# Designing a minibinder against an EfeO-type cupredoxin-like domain

The target is an EfeO-type cupredoxin-like domain-containing protein from Sulfitobacter sp. JL08.

Target sequence: MCLASIGRADEQVIIVMSNTFFPDISYVEVGDTIRFVNSTTQDQTIISADAAWSVGPLAAGQEAVMTVVQGISTEFRSAALVSMDGSFSFAPTPME

Starting binder: SSEEDRKRVIELIERIMEVLEKLMKINPAARHLAKEVERYMERLKKEKMSPAEYREMYRMLLRLLESLEEELEEAA

Computed backbone of the complex, before any changes:
Amino acid sequence: MCLASIGRADEQVIIVMSNTFFPDISYVEVGDTIRFVNSTTQDQTIISADAAWSVGPLAAGQEAVMTVVQGISTEFRSAALVSMDGSFSFAPTPME
Amino acid sequence: SSEEDRKRVIELIERIMEVLEKLMKINPAARHLAKEVERYMERLKKEKMSPAEYREMYRMLLRLLESLEEELEEAA
């Protein structure tokens, strides 16, 4: 989120919960690595809203990584459960 | 002040950790969430952030707390 480094590739962690993603908005740059970690007791698959990319299925506690590429679809959800929405944002984190 | 904002975020994380302790007894995989929350706490202790960054983190953590309380209630 606001803790991600500006202007450098970094690892962003997204925890998959049964009813949301934590964080639900990740502030990213092209080249960042995204690590999804399943904190639920069920298999979880994350799919972009346009189905252009997917991660999983992840068993409980399992993780997988993807790289933010230019043009990546920024909205995603759980494929298997009631709607859970997450997003990537390329906007700069607030700095004052 | 930014120190007051930082303290509020730390207090919220402490409340989140209390809920997570209960949830981990029911769902051991929640330890991964607890680990990530602890990383936020460690960064707060080591780094000073802008007031805007503290406010955004606070709002994000409030949403997390609401979600955790719902999950714990559903598991009861």

Every structure and effect described here is a computational prediction, and none has been confirmed by experiment.

## Helix 3 and the face around the target's Phe22

When the substitution of glutamate 56 to histidine is introduced into helix 3 of the starting binder, predicted binding improves. Glu56 hydrogen-bonds to the target's Tyr27 and packs against that residue and Pro94. His56 gives up the bond but keeps the packing, so a largely neutral ring may suit these cyclic neighbors better than a carboxylate. This variant becomes the template, the best design so far, on which further substitutions are made.

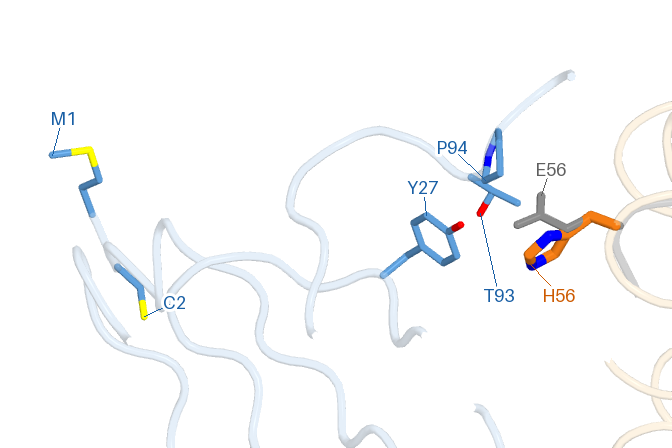
Glutamate 56 to histidine, with the old side chain in gray, the new one in orange and target residues, including Tyr27 and Pro94, in blue. Only one of the repeated predictions is pictured each time, with dashes for its possible hydrogen bonds; the text counts only contacts that most of the models share.

With histidine 32 to tyrosine, tyrosine 40 to phenylalanine and leucine 64 to phenylalanine, modelled binding comes out far weaker than for the template. Originally, His32 and Tyr40 on helix 2 touch the target's Val37 and Phe22 respectively, and Leu64 on helix 3 lies against its Met17 and Phe22. The variant has no reliable docked arrangement. Larger rings at 32 and 64 might crowd the interface, but their effects cannot be separated.

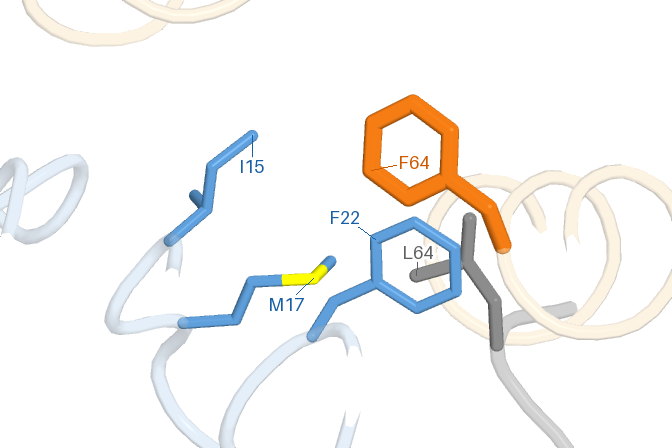
Leucine 64 to phenylalanine, with the target's Ile15, Met17 and Phe22.

Changing methionine 49 to phenylalanine, in the loop before helix 3, gives a predicted regression from the template. Neither side chain touches the target consistently, although the binder's Ser67 loses its packing on the target's Thr20. The contacts offer no clear explanation.

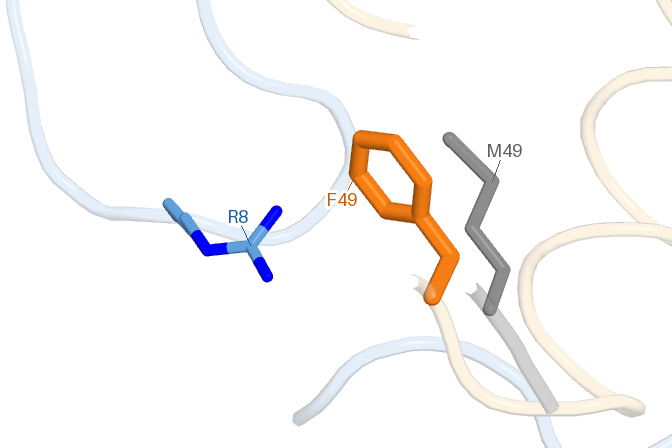
Methionine 49 to phenylalanine, with the target's Arg8.

Once serine 50 to valine and leucine 61 to tyrosine are introduced, the computed interaction weakens sharply. Loop position 50 only grazes the target near Met95 in either form. On helix 3, Tyr61 meets the target's Phe22 just as Leu61 does. A bulky ring with a hydroxyl may fit poorly there, but the contacts do not show which substitution is responsible.

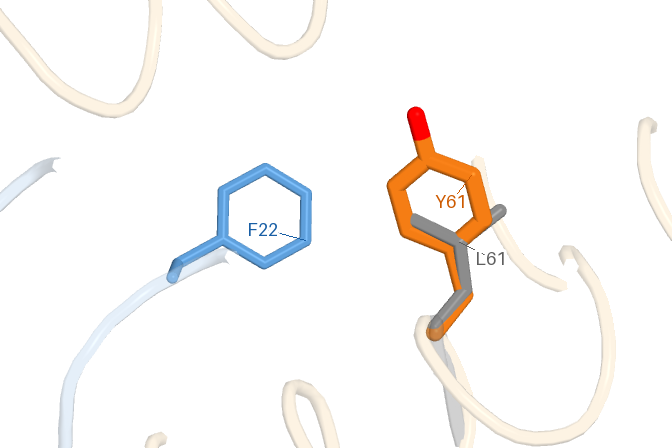
Leucine 61 to tyrosine, with the target's Phe22.

## Helix 2 and its surroundings

When leucine 33 to glutamate enters the template, predicted binding declines steeply. From helix 2, Leu33 covers the target's Ile15, Met17 and Phe22. Glu33 still reaches the first two and hydrogen-bonds to the target's Ser39, but leaves Phe22, while the binder's Asn27 and Ser67 also lose contacts. This lone substitution suggests that a new hydrogen bond cannot pay for placing a charge on a hydrophobic patch.

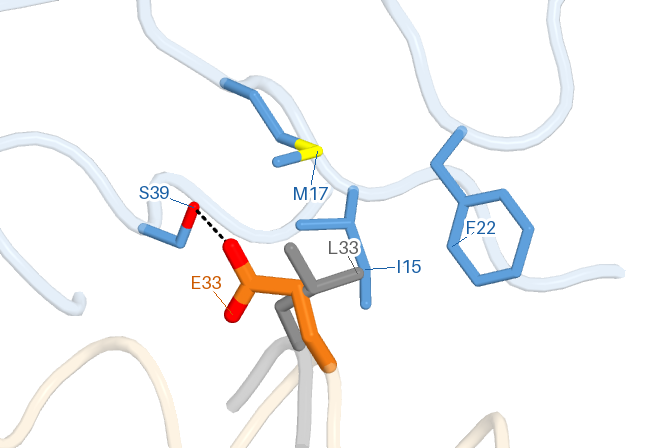
Leucine 33 to glutamate, with the target's Ile15, Met17, Phe22 and Ser39.

With arginine 31 to leucine, tyrosine 40 to tryptophan and serine 67 to threonine, expected binding is much weaker than for the template. Position 31 on helix 2 has no stable target contact either way. Trp40 keeps the target's Phe22 and adds Leu3, while Thr67 on helix 3 trades the target's Asn19 and Thr20 for Met17. The binder's Leu33 also parts from that phenylalanine, so the larger indole may be disturbing neighboring packing.

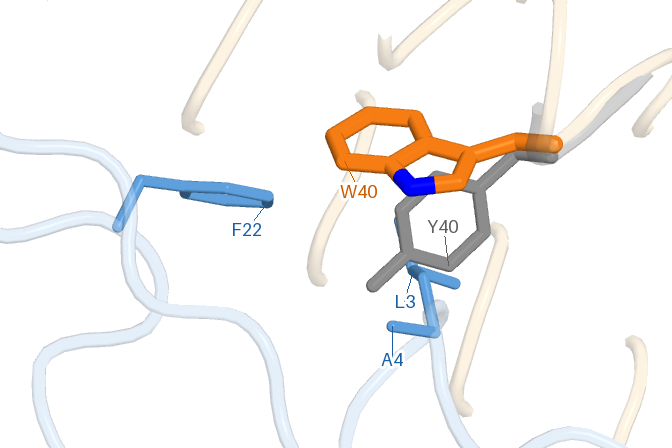
Tyrosine 40 to tryptophan, with the old binder overlaid on the new pose and the target's Leu3, Ala4 and Phe22.

Changing lysine 25 to glutamate leaves predicted binding about where it is. Neither residue at this helix 1 position engages the target steadily, which probably explains why a charge reversal matters so little. The template keeps its lysine.

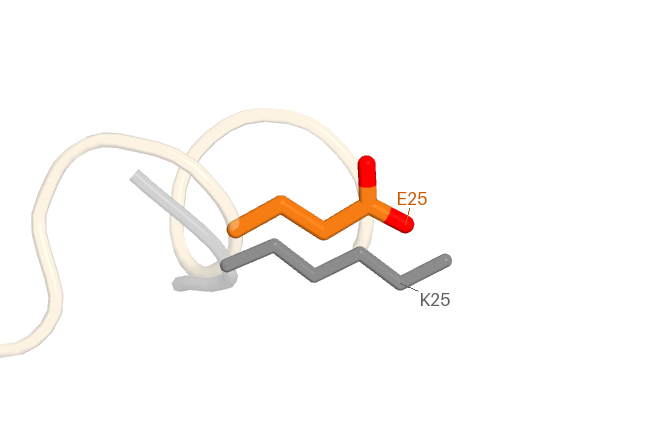
Lysine 25 to glutamate, with no target residue near enough to draw.

Once glutamate 36 to leucine, valine 37 to threonine and tyrosine 40 to glutamine are introduced, the modelled interaction weakens greatly. In the template's helix 2, Glu36 rests on the target's Val13, Ile15 and Phe22, and that phenylalanine is also brushed by the binder's Val37 and packed by its Tyr40. The variant cannot be placed on the target with confidence. More polar side chains at 37 and 40 plausibly leave the ring poorly covered, though Leu36 could also contribute.

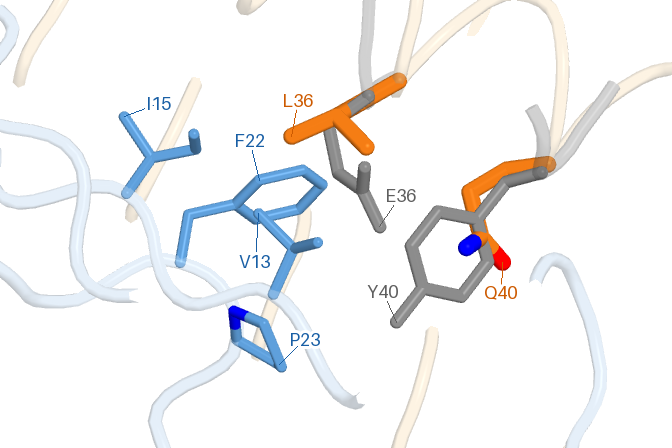
Glutamate 36 to leucine and tyrosine 40 to glutamine, with the target's Val13, Ile15, Phe22 and Pro23.

When alanine 30 to leucine, tyrosine 40 to valine and alanine 52 to glutamate go into the template, predicted binding falls sharply. On helix 2, Leu30 reaches the target's Met17 where alanine only skims Ser39, but the short Val40 hardly reaches the target's Phe22. On helix 3, Glu52 loses alanine's contact with the target's Met95. The binder shifts and its His56 leaves the target's Tyr27 and Pro94, so the cost may be spread across the interface.

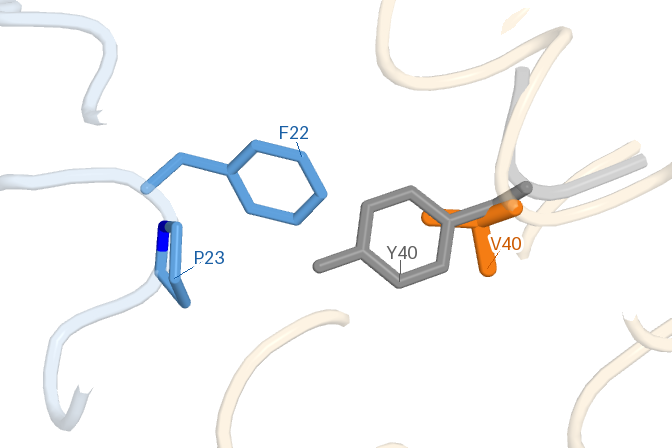
Tyrosine 40 to valine, with the target's Phe22 and Pro23.

With alanine 29 to histidine and leucine 68 to valine, computed binding comes out stronger than for the template. Near the start of helix 2, Ala29 packs against the target's Ser39, and His29 extends that contact to Ala60 and Gly61. On helix 3, Val68 largely withdraws from the target's Met17, which leucine packs against. The ring's wider reach is the likelier benefit, although neither change is tested alone. Both are carried into the new template.

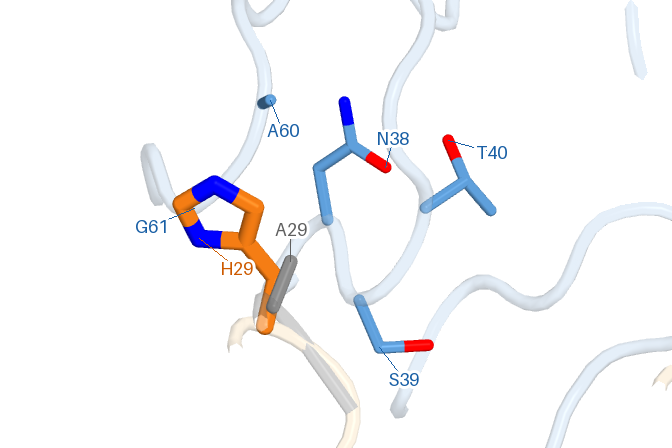
Alanine 29 to histidine, with the target's Asn38, Ser39, Thr40, Ala60 and Gly61.

## The target's Met17 to Asp24 loop

The combination of leucine 33 to serine, leucine 64 to methionine and glutamate 71 to serine is a predicted step back from the template. Ser33 exchanges packing on the target's Ile15, Met17 and Phe22 for a hydrogen bond to Ser39. Met64 preserves leucine's contacts with the target's Met17 and Phe22, while Ser71, late in helix 3, loses glutamate's hydrogen bond to the target's Ser18. As with Glu33, lost hydrophobic cover is a plausible cause.

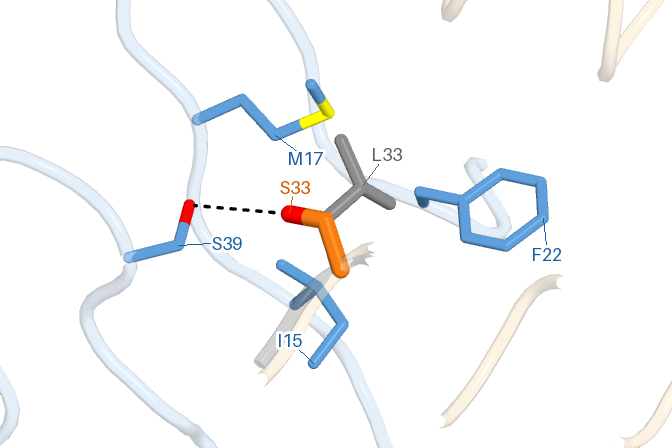
Leucine 33 to serine, with the target's Ile15, Met17, Phe22 and Ser39.

Once methionine 60 to aspartate, leucine 64 to lysine and glutamate 70 to threonine are introduced into helix 3, the expected interaction becomes far weaker. In the template, Met60 and Leu64 pack on the target's Phe22, and Glu70 hydrogen-bonds to its Asn19. No trustworthy complex emerges for the variant. Burying charges against an aromatic ring would be costly, since they must shed their water, and that may be the problem here.

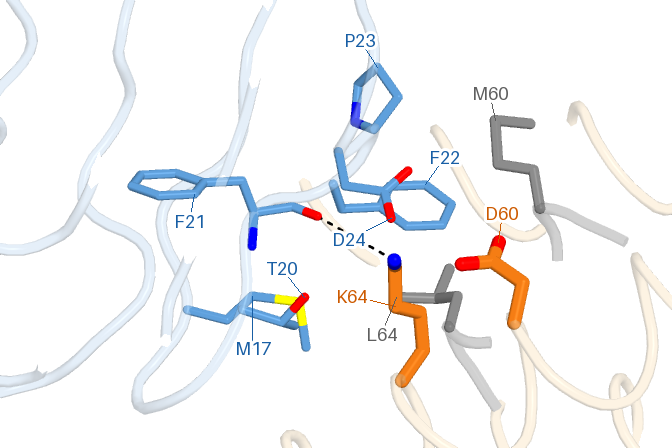
Leucine 64 to lysine and methionine 60 to aspartate, with the target's Met17 and Thr20 through Asp24.

When leucine 64 to arginine and glutamate 70 to leucine are made together, predicted binding drops heavily. Arg64 keeps the target's Phe22, adds Thr20 and hydrogen-bonds to the backbone of Phe21, but abandons Met17. Leu70 cannot replace glutamate's bond to the target's Asn19, and the binder's Ser67 loses its backbone bond to that residue too. The pair seems to put charge where the target is greasy and grease where it is polar.

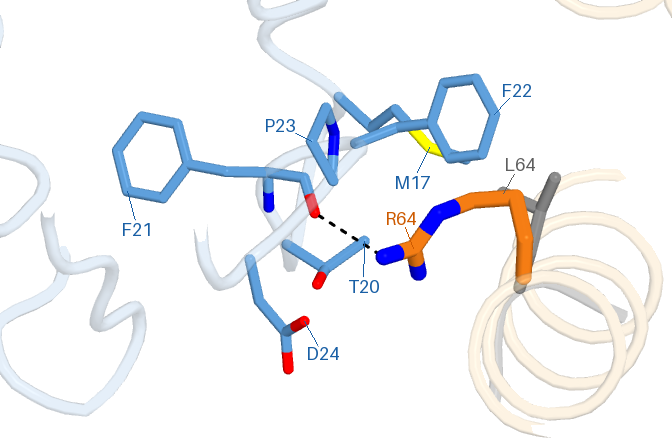
Leucine 64 to arginine, with the target's Met17 and Thr20 through Asp24.

With leucine 33 to valine and methionine 60 to tryptophan, modelled binding is far below the template's. Val33 retains only the target's Met17, losing Ile15 and Phe22. Trp60 adds the target's Pro23 to methionine's Phe22 contact, while the binder's His56 comes away from the target's Tyr27. Position 33 may need leucine's reach as well as its hydrophobicity, although tryptophan's bulk could share the blame.

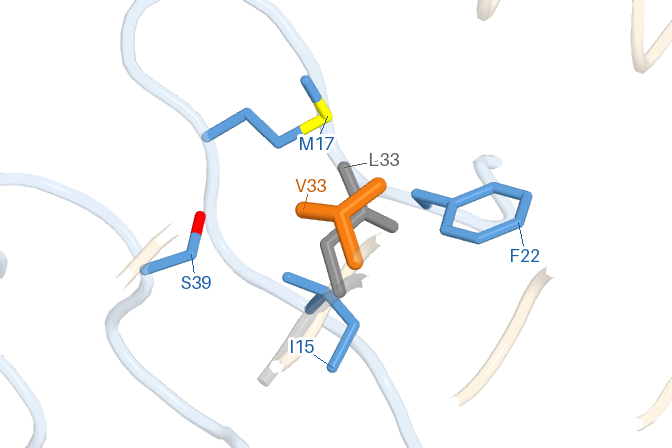
Leucine 33 to valine, with the target's Ile15, Met17, Phe22 and Ser39.

Combining tyrosine 40 to phenylalanine, glutamate 53 to glutamine and serine 67 to threonine brings essentially no predicted change, and the template stays. The binder repositions, with Phe40 still on the target's Phe22 and position 53, early in helix 3, moving from the target's Met95 to Pro94. Thr67 packs on the target's Met17, Asn19 and Thr20 without serine's backbone bond to Asn19. Phe40 and Thr67 thus look tolerable here, hinting that their partner substitutions drive the earlier losses.

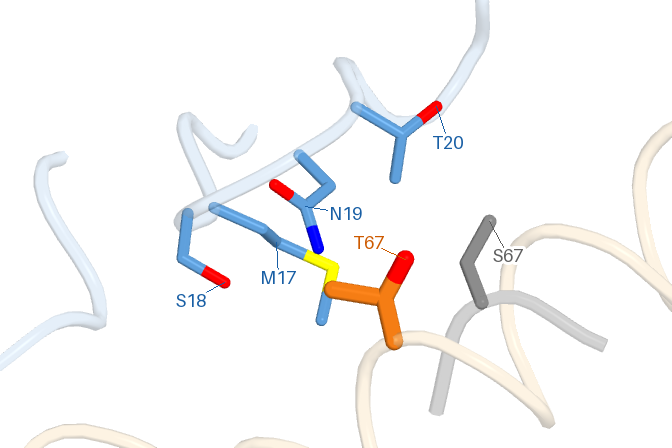
Serine 67 to threonine, with the target's Met17, Ser18, Asn19 and Thr20.

Once methionine 60 to isoleucine and glutamate 71 to methionine are introduced, the computed interaction weakens. Ile60 still packs on the target's Phe22. Met71 swaps a hydrogen bond to the target's Ser18 for packing on Met17 and Thr40, and the binder's Glu74 bonds to that serine instead. The binder's Ser67 again loses its backbone bond to the target's Asn19, so the added packing may not repay the rearranged polar contacts.

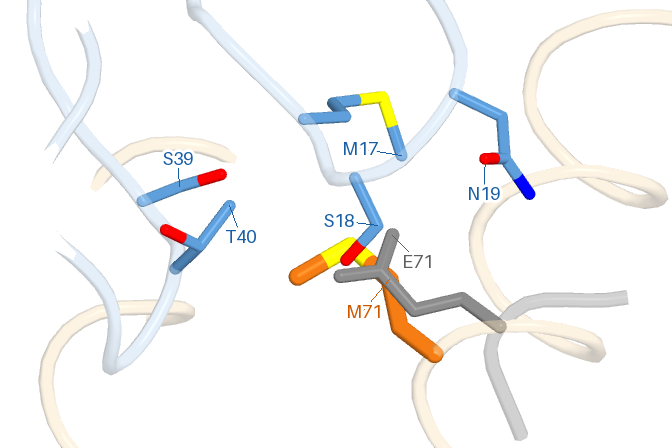
Glutamate 71 to methionine, with the target's Met17, Ser18, Asn19, Ser39 and Thr40.

When leucine 61 to aspartate and serine 67 to isoleucine enter the template, predicted binding declines markedly. Asp61 loses leucine's hold on the target's Phe22. Ile67 packs on the target's Met17, Thr20 and Phe22 but lacks serine's backbone bond to Asn19. The binder moves, and its Leu33 and Tyr40 also leave the phenylalanine, which suggests that the hydrophobic cluster around that ring has come apart.

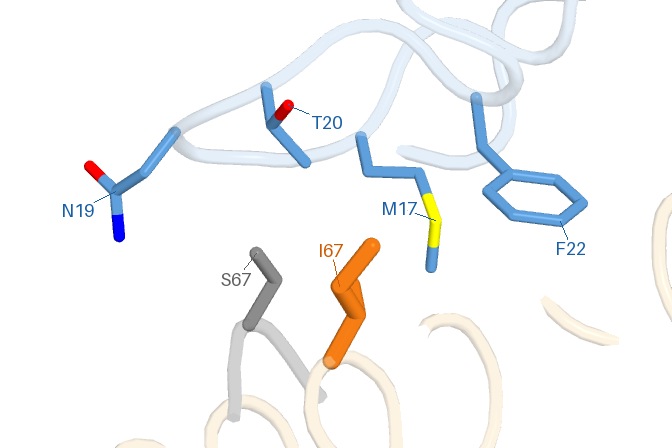
Serine 67 to isoleucine, with the target's Met17, Asn19, Thr20 and Phe22.

## The target's C-terminal tail

With histidine 32 to threonine, serine 50 to threonine and glutamate 53 to leucine, expected binding comes out stronger than for the template. Thr32 keeps histidine's contact with the target's Val37. Where Ser50 has no lasting contact, Thr50 packs on the target's Pro94 and Met95 and forms a backbone-to-backbone hydrogen bond with the proline. Leu53 packs on that same proline, whereas glutamate lies against the target's Met95.

The binder shifts, its Ser2 gaining a hydrogen bond to the target's Glu96 while its Asn27 loses contact with the target's Ser39 and Thr41. A closer fit to the nonpolar part of the tail may explain the gain, but no single substitution can be credited. All three are kept.

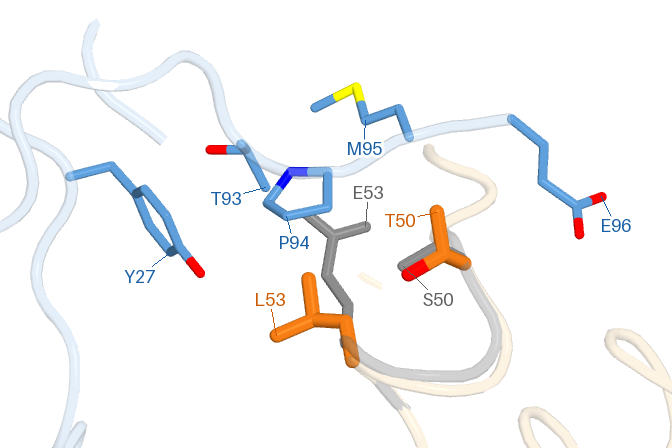
Glutamate 53 to leucine and serine 50 to threonine, with the old binder overlaid on the new pose and the target's Tyr27 and Thr93 through Glu96.

## What this target wants from a binder

The best design overall carries His29, Thr32, Thr50, Leu53, His56 and Val68. Its interface is modelled with confidence, and it is predicted to bind far better than the starting binder.

Final binder: SSEEDRKRVIELIERIMEVLEKLMKINPHARTLAKEVERYMERLKKEKMTPALYRHMYRMLLRLLESVEEELEEAA

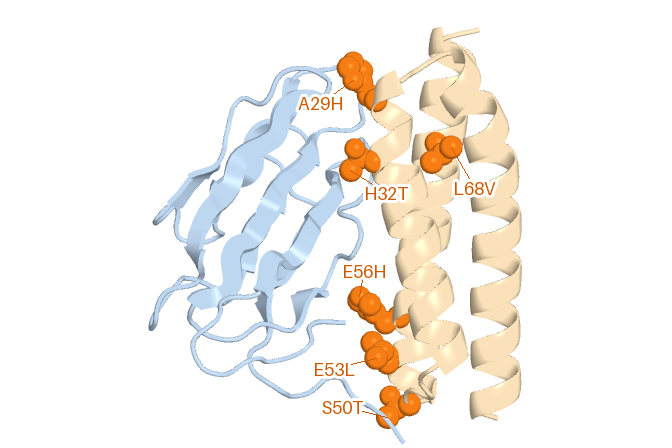
The final complex, with the target in pale blue, the binder in pale orange and side chains that differ from the start as orange spheres.

The predictions favor a hydrophobic core over the target's Ile15, Met17 and Phe22. The binder supplies it with leucines at 33, 61 and 64, methionine at 60, valine at 37 and tyrosine, or possibly phenylalanine, at 40. Variants that put charged, much smaller or bulkier residues in this core all fare worse, although only Glu33 is tested alone.

Beside the core, the predictions favor polar binder residues. In the final model, Ser67 and Glu70 hydrogen-bond to the target's Ser18 and Asn19, and Arg63 forms a salt bridge with its Asp24.

The predicted gains come with changes around the rim. The binder's His29 lies against the target's Ser39, Ala60 and Gly61, and its His56 ends up at the target's Asp24 and Ile25. Thr50 and Leu53 meet the target's Pro94, with the binder's Lys48 pairing with the target's Glu96 nearby. The models favor building out these edges, and disfavor trading core packing for an extra hydrogen bond.